User: A tryptophan lies among the strands of the site I'm studying on a CARDB domain-containing protein. How does this antibody Fv meet it?

Target: MQLTNTGSTTQEFEFTVTVDRETVYEETHTVAADEDGATVELDDALPDRQGTITIATTIAGTDISEETTFDDDNCYDVIVEYTGDNVVHWQSGSSDCDAFQ

Starting Fv: VH: QVQLVESGGGVVQPGRSLRLSCAASGFPFRYYRMHWVRQAPGKGLEWVALIFLGSIKKYYSDSVKGRFTISRDNSKNTLYLQLKSLRPDDTAVYYCVGERFDSNGQLLEHWGQGTLVTVSS VL: DIQMTQSPSSLSASIGDRVTITCRASRHINNYLNWYQHKPGRAPKLLIYEASKLHAGVPSRFSGSGSGTDFTFTISSLQPEDFATYYCQQSFDFIPAFGGGTKVDIK

The two are predicted to dock like this:
Amino acid sequence: MQLTNTGSTTQEFEFTVTVDRETVYEETHTVAADEDGATVELDDALPDRQGTITIATTIAGTDISEETTFDDDNCYDVIVEYTGDNVVHWQSGSSDCDAFQ
Amino acid sequence: QVQLVESGGGVVQPGRSLRLSCAASGFPFRYYRMHWVRQAPGKGLEWVALIFLGSIKKYYSDSVKGRFTISRDNSKNTLYLQLKSLRPDDTAVYYCVGERFDSNGQLLEHWGQGTLVTVSS
Amino acid sequence: DIQMTQSPSSLSASIGDRVTITCRASRHINNYLNWYQHKPGRAPKLLIYEASKLHAGVPSRFSGSGSGTDFTFTISSLQPEDFATYYCQQSFDFIPAFGGGTKVDIK
């Protein structure tokens, strides 16, 4: 999963992954606004099991947040994009998820 | 009324450059991921490039990588494609495409009518 | 890279005929498959998304089915305005991929 900051200032992304109401990832990441630091790779945020998956992102110190739920028993990767006034969760296919049935 | 209007197509010689523009109206352009899709004469639709909302993330098909540059100006509701080092097999109608950003944000929902690029000696 | 194999590449049909087009994905894509209609000189038009859902304003004679790797698009009774080229497109990945297209001509 990736966190991308396309705003003008460094932000803290509060990012969670939940499977069937169990939080399996919960981290806050500082993401810079410059091109070299504007994307953070999250190596271990992908779910390791089937279930209803919820992705949630909050920009710390703001009311800006997004939540997306996948309930079709497939594994999804996500690109999170902060725009300066909104957060979008983009679905990204992942070969790392292909082990799910 | 949703509109995407492409411009900047024309006839050019191989090795030359063109800049395509796409003027958007009737939808919140800044919240749409934008694409270029082309169709060569007698061929199917081929995806060319995409750009995310904030212009940091850009992706290109292998056939155009290193030669084409996608960009956007959200203040002008305009998408661009810079075509460099043009080849005869770049001859196509180029479509501007808007992708809806919600939880199903992979719907290529809005299409322009296209602009023709012809690359010939 | 998800590849979409569409068949047939062309067909001839009469007004009132049932038309069926198939699309196969190179990997499992759940129901993330869209269908488009394209007429020369016009913008491509989204007809069906998520394999089977009609986009707003699309007539009910258009339908889609399938999941996983095998998908079917059907026109139940072909009308004069339906002569066009039809494309499938996967939406599982953020990089779209199109089928080769099916041209539907007057018999």

Expert: The structures are modeled, so every binding effect here is a prediction, not a measurement. Numbering runs sequentially along each chain, and residues without a heavy-chain or light-chain label belong to the target.

Heavy-chain Arg33, Phe52, Leu53 and Phe101 surround that tryptophan, Trp90. The CDR-H2 backbone hydrogen-bonds to Glu81, while the light chain covers Tyr76 and the strand from Gln91 to Gly93.

User: The first step is heavy-chain Y31A + G54N + light-chain F92M. Heavy-chain Tyr31 hydrogen-bonds to Asp85, heavy-chain Gly54 offers its backbone to Glu81, and light-chain Phe92 rests against Tyr76 and Gly93. Choose one label: beneficial, detrimental, or neutral.

Expert: Detrimental, and predicted to be severely so. No reliable pose emerges. Removing two contacting rings and a flexible glycine could be costly, but their effects can't be separated.

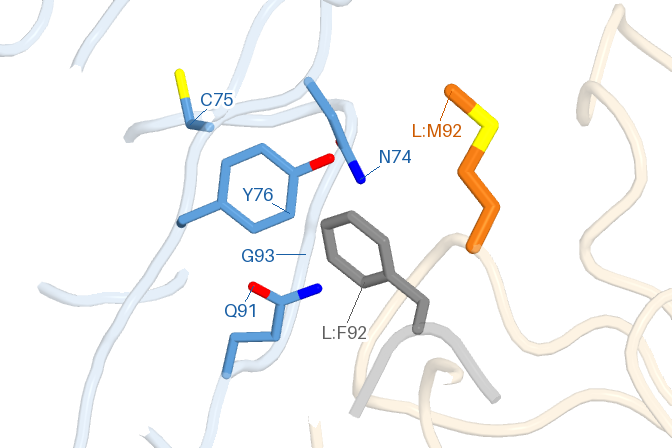
Light-chain F92M near Tyr76, Gln91 and Gly93, with the old side chain gray, the new one orange and target residues blue. Only one of the repeated predictions is pictured each time, with dashes for its possible hydrogen bonds; the text follows the consensus of the predictions, so the two can differ.

User: Next is heavy-chain L53F + light-chain S91G + F94M. Heavy-chain Leu53 touches Glu81, Thr83 and Trp90, light-chain Ser91 grazes Gln91, and light-chain Phe94 meets Ile79 and Ser92. How would you describe the impact on binding?

Expert: Strongly negative, by prediction. The antibody's placement is too uncertain for contacts to explain why.

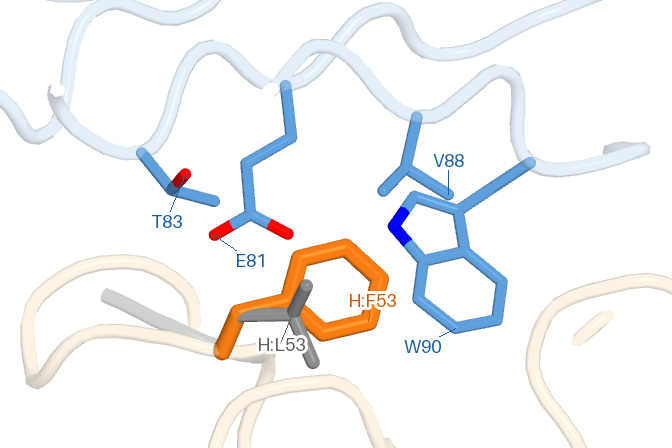
Heavy-chain L53F, laid onto the earlier pose, near Glu81, Thr83 and Trp90.

User: Heavy-chain Gln106 hydrogen-bonds to the Gln91 backbone, heavy-chain Glu109 has no lasting contact, and light-chain Phe94 lies against Ile79. Would heavy-chain Q106L + E109Q + light-chain F94W compromise the hold?

Expert: Yes, the predicted loss is large. The new tryptophan spans Asp77, Ile79 and Trp90 through Ser92, but the leucine disengages, and heavy-chain Leu53 loses its backbone bond to Glu81. The missing hydrogen bonds may outweigh the added packing.

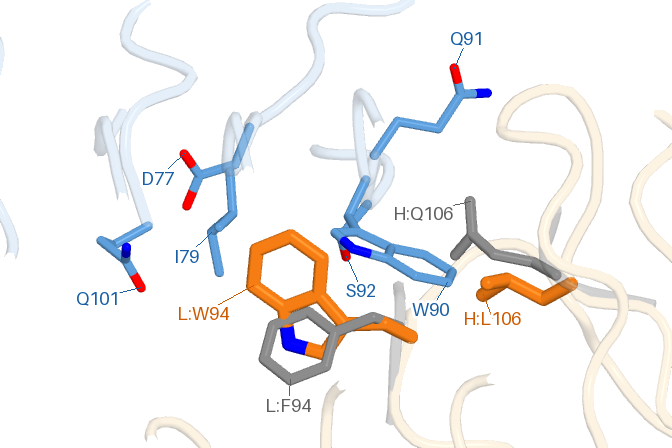
Light-chain F94W + heavy-chain Q106L with Asp77, Ile79, Trp90 and Gln91.

User: Heavy-chain Ile56 sits against Thr6 and Ala38, and heavy-chain Gln106 holds Gln91. I'm worried heavy-chain I56T + Q106N might wreck binding. Should I be?

Expert: Yes, binding is predicted to worsen greatly. The antibody adopts a different pose, with the threonine just brushing Glu41 and the asparagine Ser92. The shorter side chains may be unable to reach the original partners.

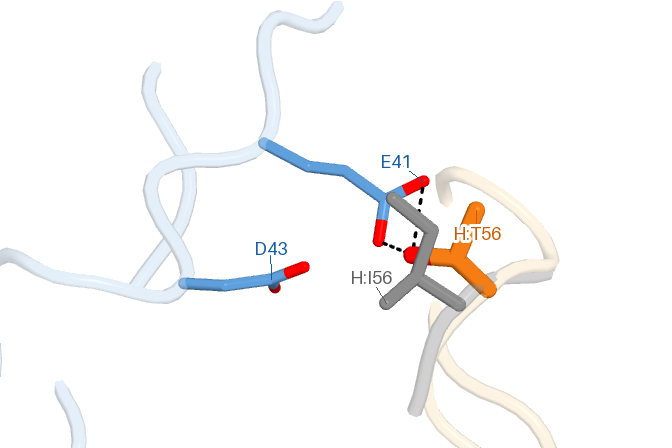
Heavy-chain I56T near Glu41 and Asp43, with the old binder laid onto the new pose.

User: Heavy-chain Arg33 and Phe52 both lean on Trp90, the latter also on Ile79 and Glu81. Does heavy-chain R33K + F52Y strengthen the hold?

Expert: No, predicted binding gets much weaker, and no dependable pose remains. Both edits are conservative, which suggests little tolerance around Trp90.

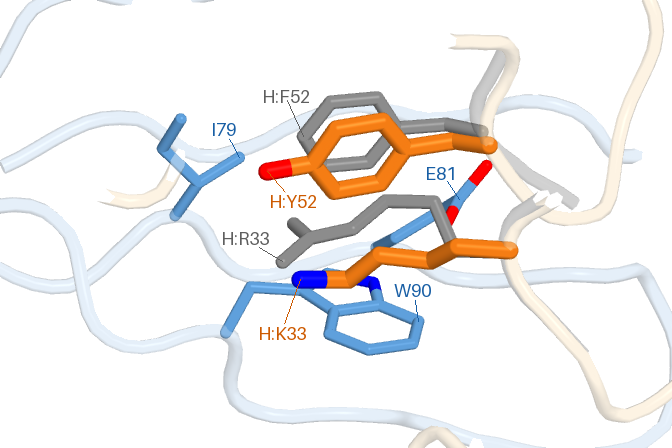
Heavy-chain R33K + F52Y, laid onto the earlier pose, beside Ile79, Glu81 and Trp90.

User: Light-chain Tyr32 packs against Tyr76 and hydrogen-bonds to it, while light-chain Phe94 touches Ile79 and Ser92. Say whether light-chain Y32N + F94W hurts or helps.

Expert: It hurts badly in the prediction. The tryptophan again packs broadly, but the asparagine lets go of Tyr76, and heavy-chain contacts with Glu81 thin out. Those losses probably contribute.

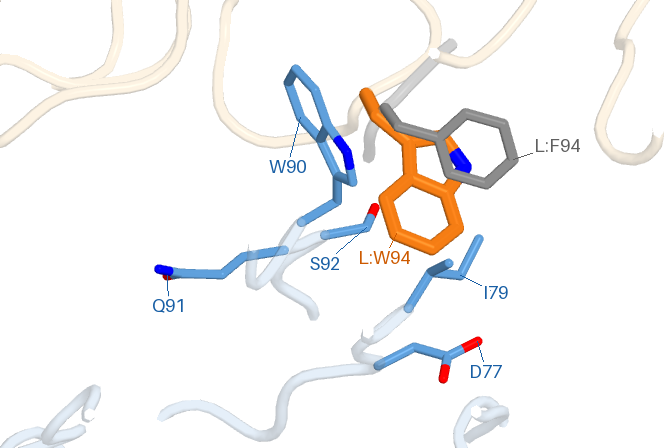
Light-chain F94W among Asp77, Ile79, Trp90 and Ser92.

User: Heavy-chain Arg30 forms a salt bridge with Asp85, heavy-chain Tyr59 grazes Ile79, and light-chain Phe92 contacts Tyr76, Gln91 and Gly93. Is heavy-chain R30N + Y59Q + light-chain F92Y beneficial, detrimental, or neutral?

Expert: Detrimental, as modeled. Neither new heavy-chain residue holds a contact, and the new tyrosine settles on Gly93 and Ser94, bonding backbone to backbone with the former. That may not repay the lost salt bridge and Tyr76 packing.

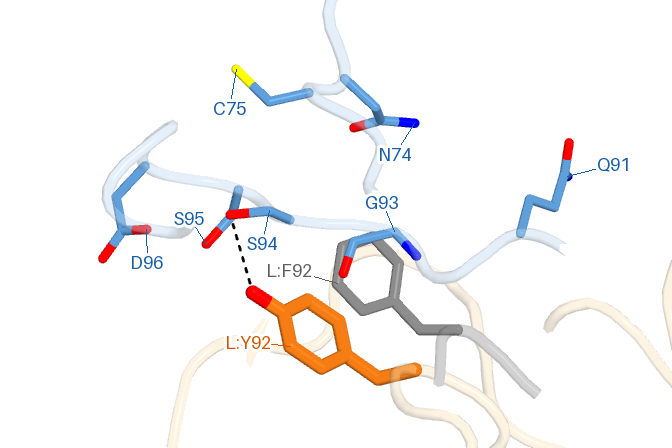
Light-chain F92Y near Gln91, Gly93 and Ser94.

User: Heavy-chain Lys57 hydrogen-bonds to Gln2 and touches Thr4 and Ile79, and light-chain Phe94 still meets Ile79 and Ser92. What is the impact of heavy-chain K57Y + light-chain F94W?

Expert: Positive, by prediction, so both edits enter the baseline. The tyrosine keeps the Gln2 bond and Ile79 contact. The tryptophan adds packing on Trp90 and Gln91 and a backbone hydrogen bond to Ser92, while heavy-chain Arg30 trades Asp85 for the Thr6 backbone. Larger rings plausibly cover these strands better, and the earlier losses with this tryptophan may reflect its companion edits.

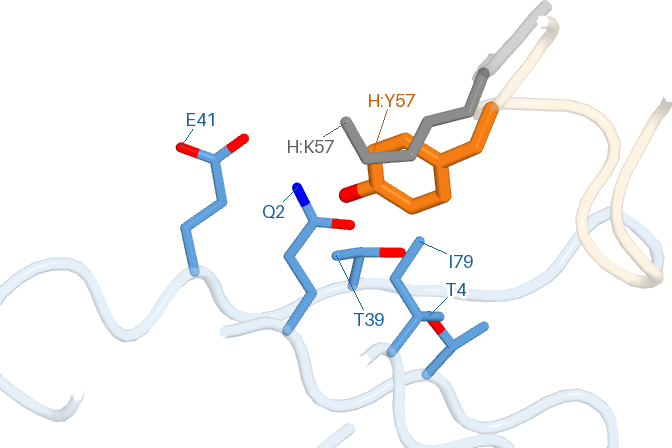
Heavy-chain K57Y near Gln2, Thr4 and Ile79, with the old binder laid onto the new pose.

User: Heavy-chain Ser55 only skims Asp36, and light-chain Trp94 covers Ile79 and Trp90 through Ser92. Would heavy-chain S55R + light-chain W94L compromise the hold?

Expert: Yes, it is expected to loosen sharply. The arginine gains a salt bridge with Asp36, but the leucine misses Ile79, and heavy-chain Leu53 loses its Glu81 bond. An added charge pair apparently can't compensate.

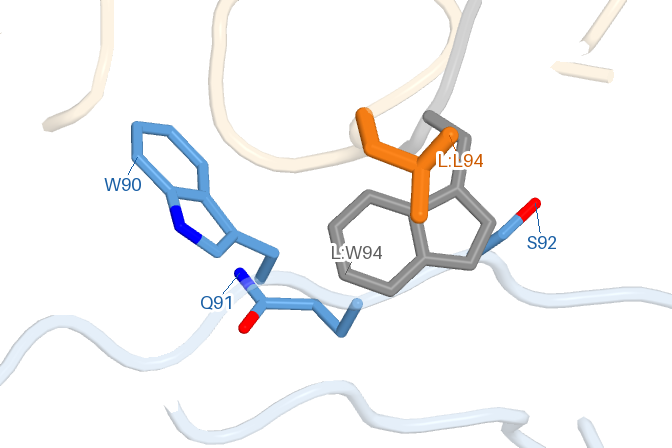
Light-chain W94L beside Trp90, Gln91 and Ser92, with the old binder laid onto the new pose.

User: In the baseline, heavy-chain Tyr31 hydrogen-bonds to the Thr83 backbone, heavy-chain Leu53 to Glu81, and light-chain Asn30 to Asp72 and Tyr76. Should I worry about heavy-chain Y31F + L53H + light-chain N30I?

Expert: Yes, binding is predicted to worsen. The phenylalanine and histidine move to Thr6, and the isoleucine scarcely reaches Asp72 or Tyr76. All three positions give up their hydrogen bonds, a likely cause.

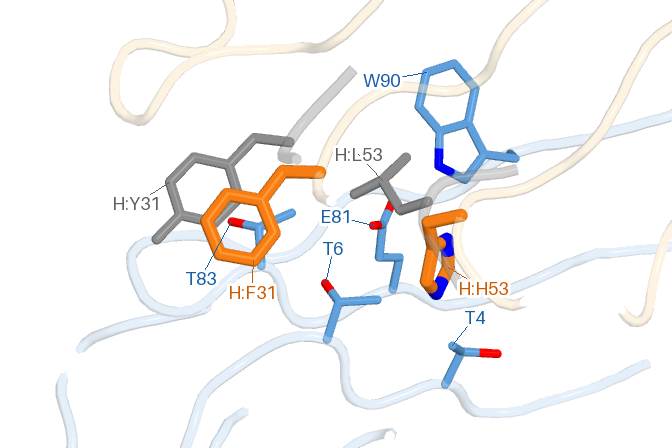
Heavy-chain Y31F + L53H with Thr4, Thr6, Glu81 and Thr83.

User: Heavy-chain Phe52 nestles among Ile79, Glu81 and Trp90, while light-chain Asp93 brushes Ser92 and Gly93. Does heavy-chain F52Y + light-chain D93F strengthen binding?

Expert: No, computed binding gets far weaker. The new phenylalanine reaches Gly93, but the tyrosine keeps only Ile79 and Trp90, and heavy-chain Leu53 loses its Glu81 bond. Both steps with this tyrosine fare badly, so its hydroxyl may fit poorly, though neither isolates it.

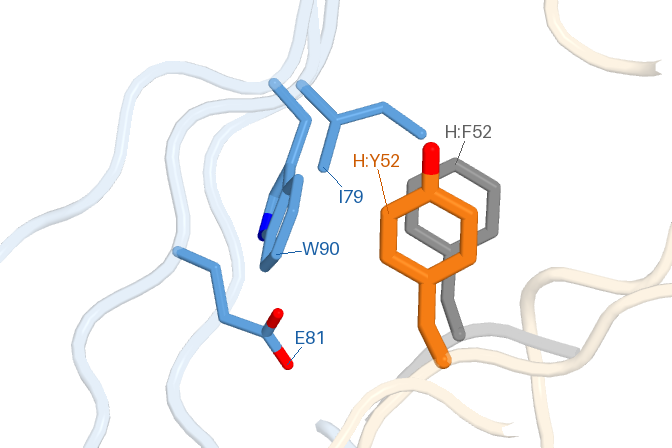
Heavy-chain F52Y beside Ile79, Glu81 and Trp90.

User: Heavy-chain Leu53 bonds to Glu81, heavy-chain Tyr57 bonds to Gln2, and heavy-chain Ser103 grazes Asn86. Does heavy-chain L53F + Y57F + S103N hurt or help?

Expert: It hurts, with a large predicted drop. Heavy-chain Phe53 lies against Glu81, Thr83 and Trp90, heavy-chain Phe57 against Gln2, Thr4 and Ile79, and the asparagine makes only glancing contacts. Neither phenylalanine hydrogen-bonds, so packing alone seems insufficient here.

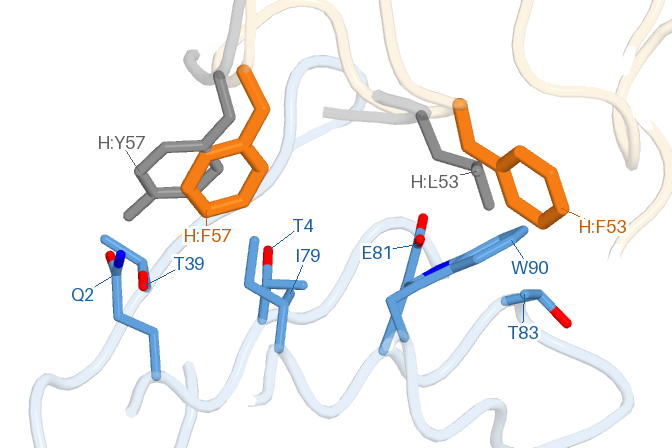
Heavy-chain L53F + Y57F with Gln2, Ile79, Glu81 and Trp90.

User: Heavy-chain Pro28 and Phe29 have no stable target contact, and light-chain Asp93 skims Ser92 and Gly93. Choose a label for heavy-chain P28T + F29L + light-chain D93S: beneficial, detrimental, or neutral.

Expert: Beneficial in the prediction, and all three join the baseline. Contacts don't explain it: these positions gain none, and heavy-chain Tyr57 loses its Gln2 bond. CDR-H1 might settle differently, or removing a negative charge might suit this acidic target.

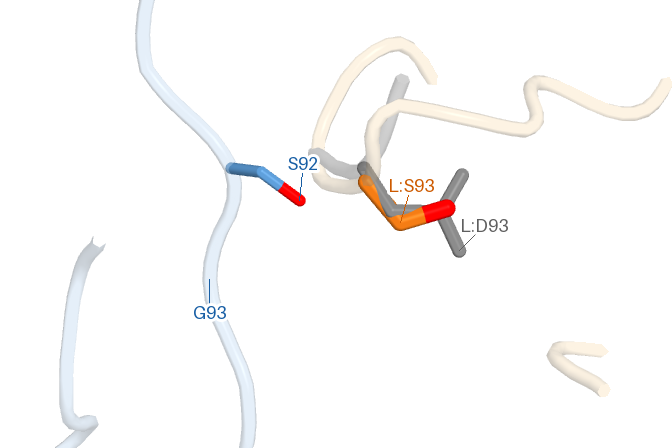
Light-chain D93S near Ser92 and Gly93.

User: Heavy-chain Phe52 and Gly54 both engage Glu81, while heavy-chain Phe101 touches Val88 and Trp90 and bonds to Asn86 through its backbone. How would you describe the impact of heavy-chain F52W + G54S + F101I?

Expert: Very negative, as modeled. The tryptophan retains Ile79 and Trp90, and the isoleucine Val88 and Trp90, but heavy-chain positions 52 through 54 all release Glu81. Extra bulk may distort that turn.

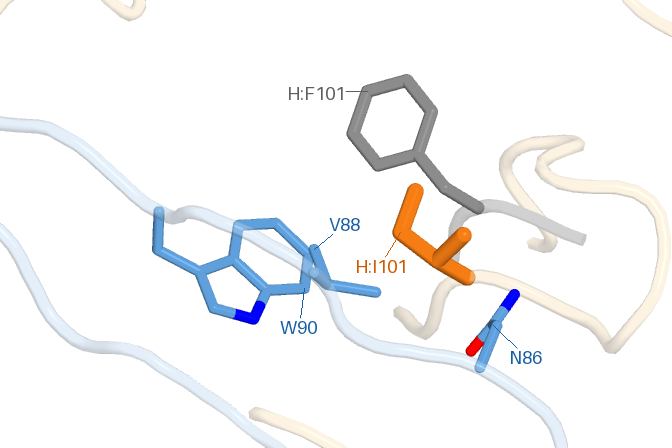
Heavy-chain F101I beside Asn86, Val88 and Trp90.

User: Heavy-chain Arg30 bonds to the Thr6 backbone, and light-chain Trp94 spans Asp77, Ile79 and Trp90 through Ser92. Would heavy-chain R30Y + light-chain W94Q compromise the hold?

Expert: Yes, severely, according to the prediction. The tyrosine rests on Thr6, the glutamine keeps only Ser92, and both CDR-H2 backbone bonds to Glu81 disappear. A slender polar side chain probably can't replace the broad indole ring.

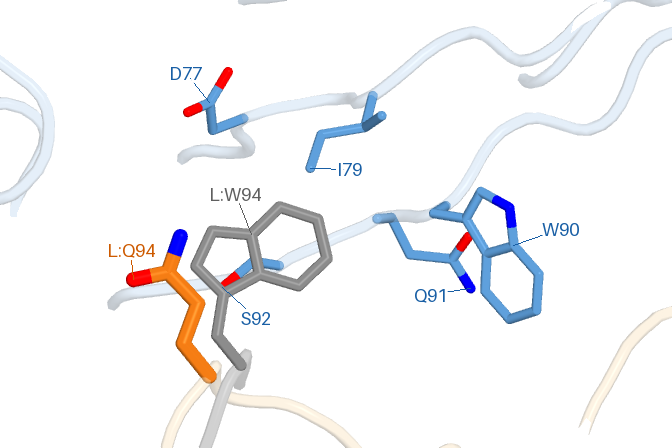
Light-chain W94Q with Asp77, Ile79, Trp90 and Ser92.

User: Heavy-chain Gly54 bonds to Glu81. Heavy-chain Tyr57 now contacts Gln2, Thr39, Glu41 and Ile79, and light-chain Tyr32 meets Phe70 and Gln91. Should heavy-chain G54D + Y57V + light-chain Y32R worry me?

Expert: Yes, binding is predicted to fall steeply. The aspartate bonds to Gln2 instead of Glu81, the valine hardly reaches Gln2, and the arginine keeps only Gln91. Heavy-chain Phe52 also leaves Glu81 and Trp90. Placing an acid near Glu81 may push the loop away.

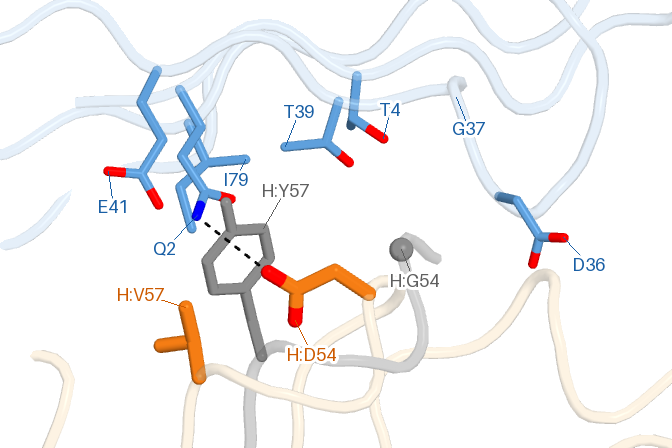
Heavy-chain G54D + Y57V near Gln2, Thr39, Glu41 and Ile79.

User: Heavy-chain Leu53 touches Thr6 and Glu81, heavy-chain Tyr57 has those same partners, and light-chain Phe92 covers Asn74, Tyr76, Gly93 and Ser94. Does heavy-chain L53Y + Y57G + light-chain F92Y strengthen the hold?

Expert: No, modeled binding gets much weaker. Heavy-chain Tyr53 hydrogen-bonds to Glu81 and light-chain Tyr92 to Asn74, but the new glycine offers almost no contact. The pose shifts and heavy-chain Gly54 loses Glu81, suggesting that the new bonds can't offset a displaced loop.

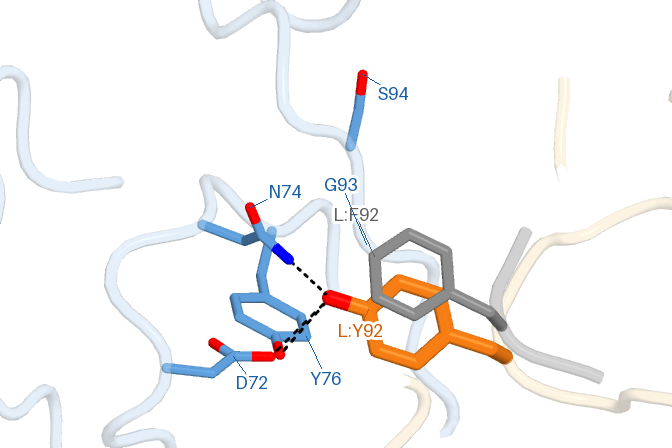
Light-chain F92Y among Asn74, Tyr76, Gly93 and Ser94.

User: Heavy-chain Ile56 now lacks a steady partner, heavy-chain Tyr57 bonds to Glu41 and lies on Gln2, Thr39 and Ile79, and heavy-chain Arg100 forms a salt bridge with Asp85. Say whether heavy-chain I56R + Y57N + R100Y hurts or helps.

Expert: It helps, by prediction, and becomes the baseline. The new arginine forms a salt bridge with Asp34 and bonds to the Gly37 backbone, while the asparagine bonds to Gln2. The new tyrosine has no lasting contact, but heavy-chain Tyr31 picks up Asp85. Pairing an idle position with an acidic loop is a plausible gain, though no edit is isolated.

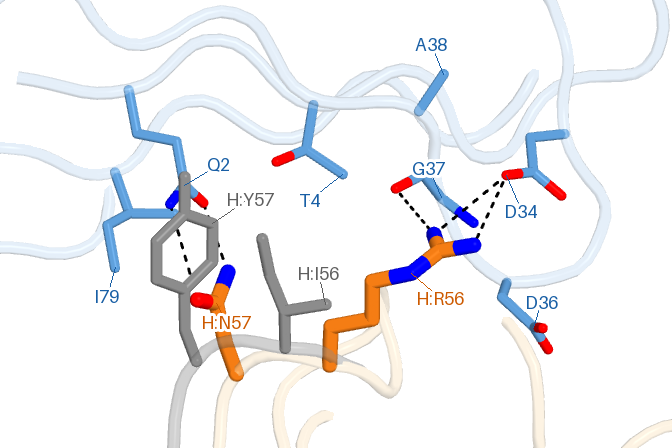
Heavy-chain I56R + Y57N near Gln2, Asp34, Asp36 and Gly37.

User: Which design is best overall, and what does this target want?

Expert: That last baseline is predicted to bind far better than the start. It carries heavy-chain P28T + F29L + I56R + K57N + R100Y and light-chain D93S + F94W.

Final Fv: VH: QVQLVESGGGVVQPGRSLRLSCAASGFTLRYYRMHWVRQAPGKGLEWVALIFLGSRNKYYSDSVKGRFTISRDNSKNTLYLQLKSLRPDDTAVYYCVGEYFDSNGQLLEHWGQGTLVTVSS VL: DIQMTQSPSSLSASIGDRVTITCRASRHINNYLNWYQHKPGRAPKLLIYEASKLHAGVPSRFSGSGSGTDFTFTISSLQPEDFATYYCQQSFSWIPAFGGGTKVDIK

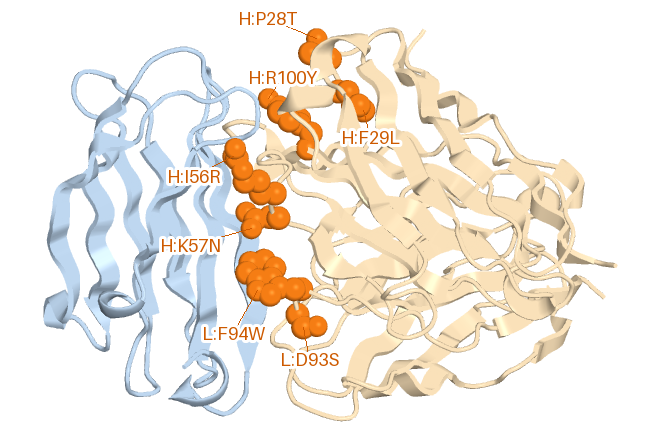
The whole final complex, with the target pale blue, the binder pale orange and side chains that differ from the start as orange spheres.

Because every step combines edits, preferences at single positions are inferences. The predictions favor keeping heavy-chain Arg33, Phe52 and Phe101 around Trp90, with heavy-chain Leu53 and Gly54 presenting their backbone to Glu81. Those backbone bonds survive every improvement, and at least one breaks in many of the large losses.

On the light chain, they favor aromatic cover: light-chain Trp94 across Ile79 and Trp90 through Ser92, and light-chain Tyr32 and Phe92 against Tyr76. At the rim they favor polar partners, with heavy-chain Arg56 for Asp34, heavy-chain Asn57 for Gln2, heavy-chain Tyr31 for Asp85, and light-chain Asn30 for Asp72 and Tyr76.

They disfavor bulkier residues at heavy-chain positions 52 through 54, replacing heavy-chain Gln106, and removing the rings at light-chain positions 32 and 94. New contacts appear worthwhile only while the core around Glu81 and Trp90 stays seated.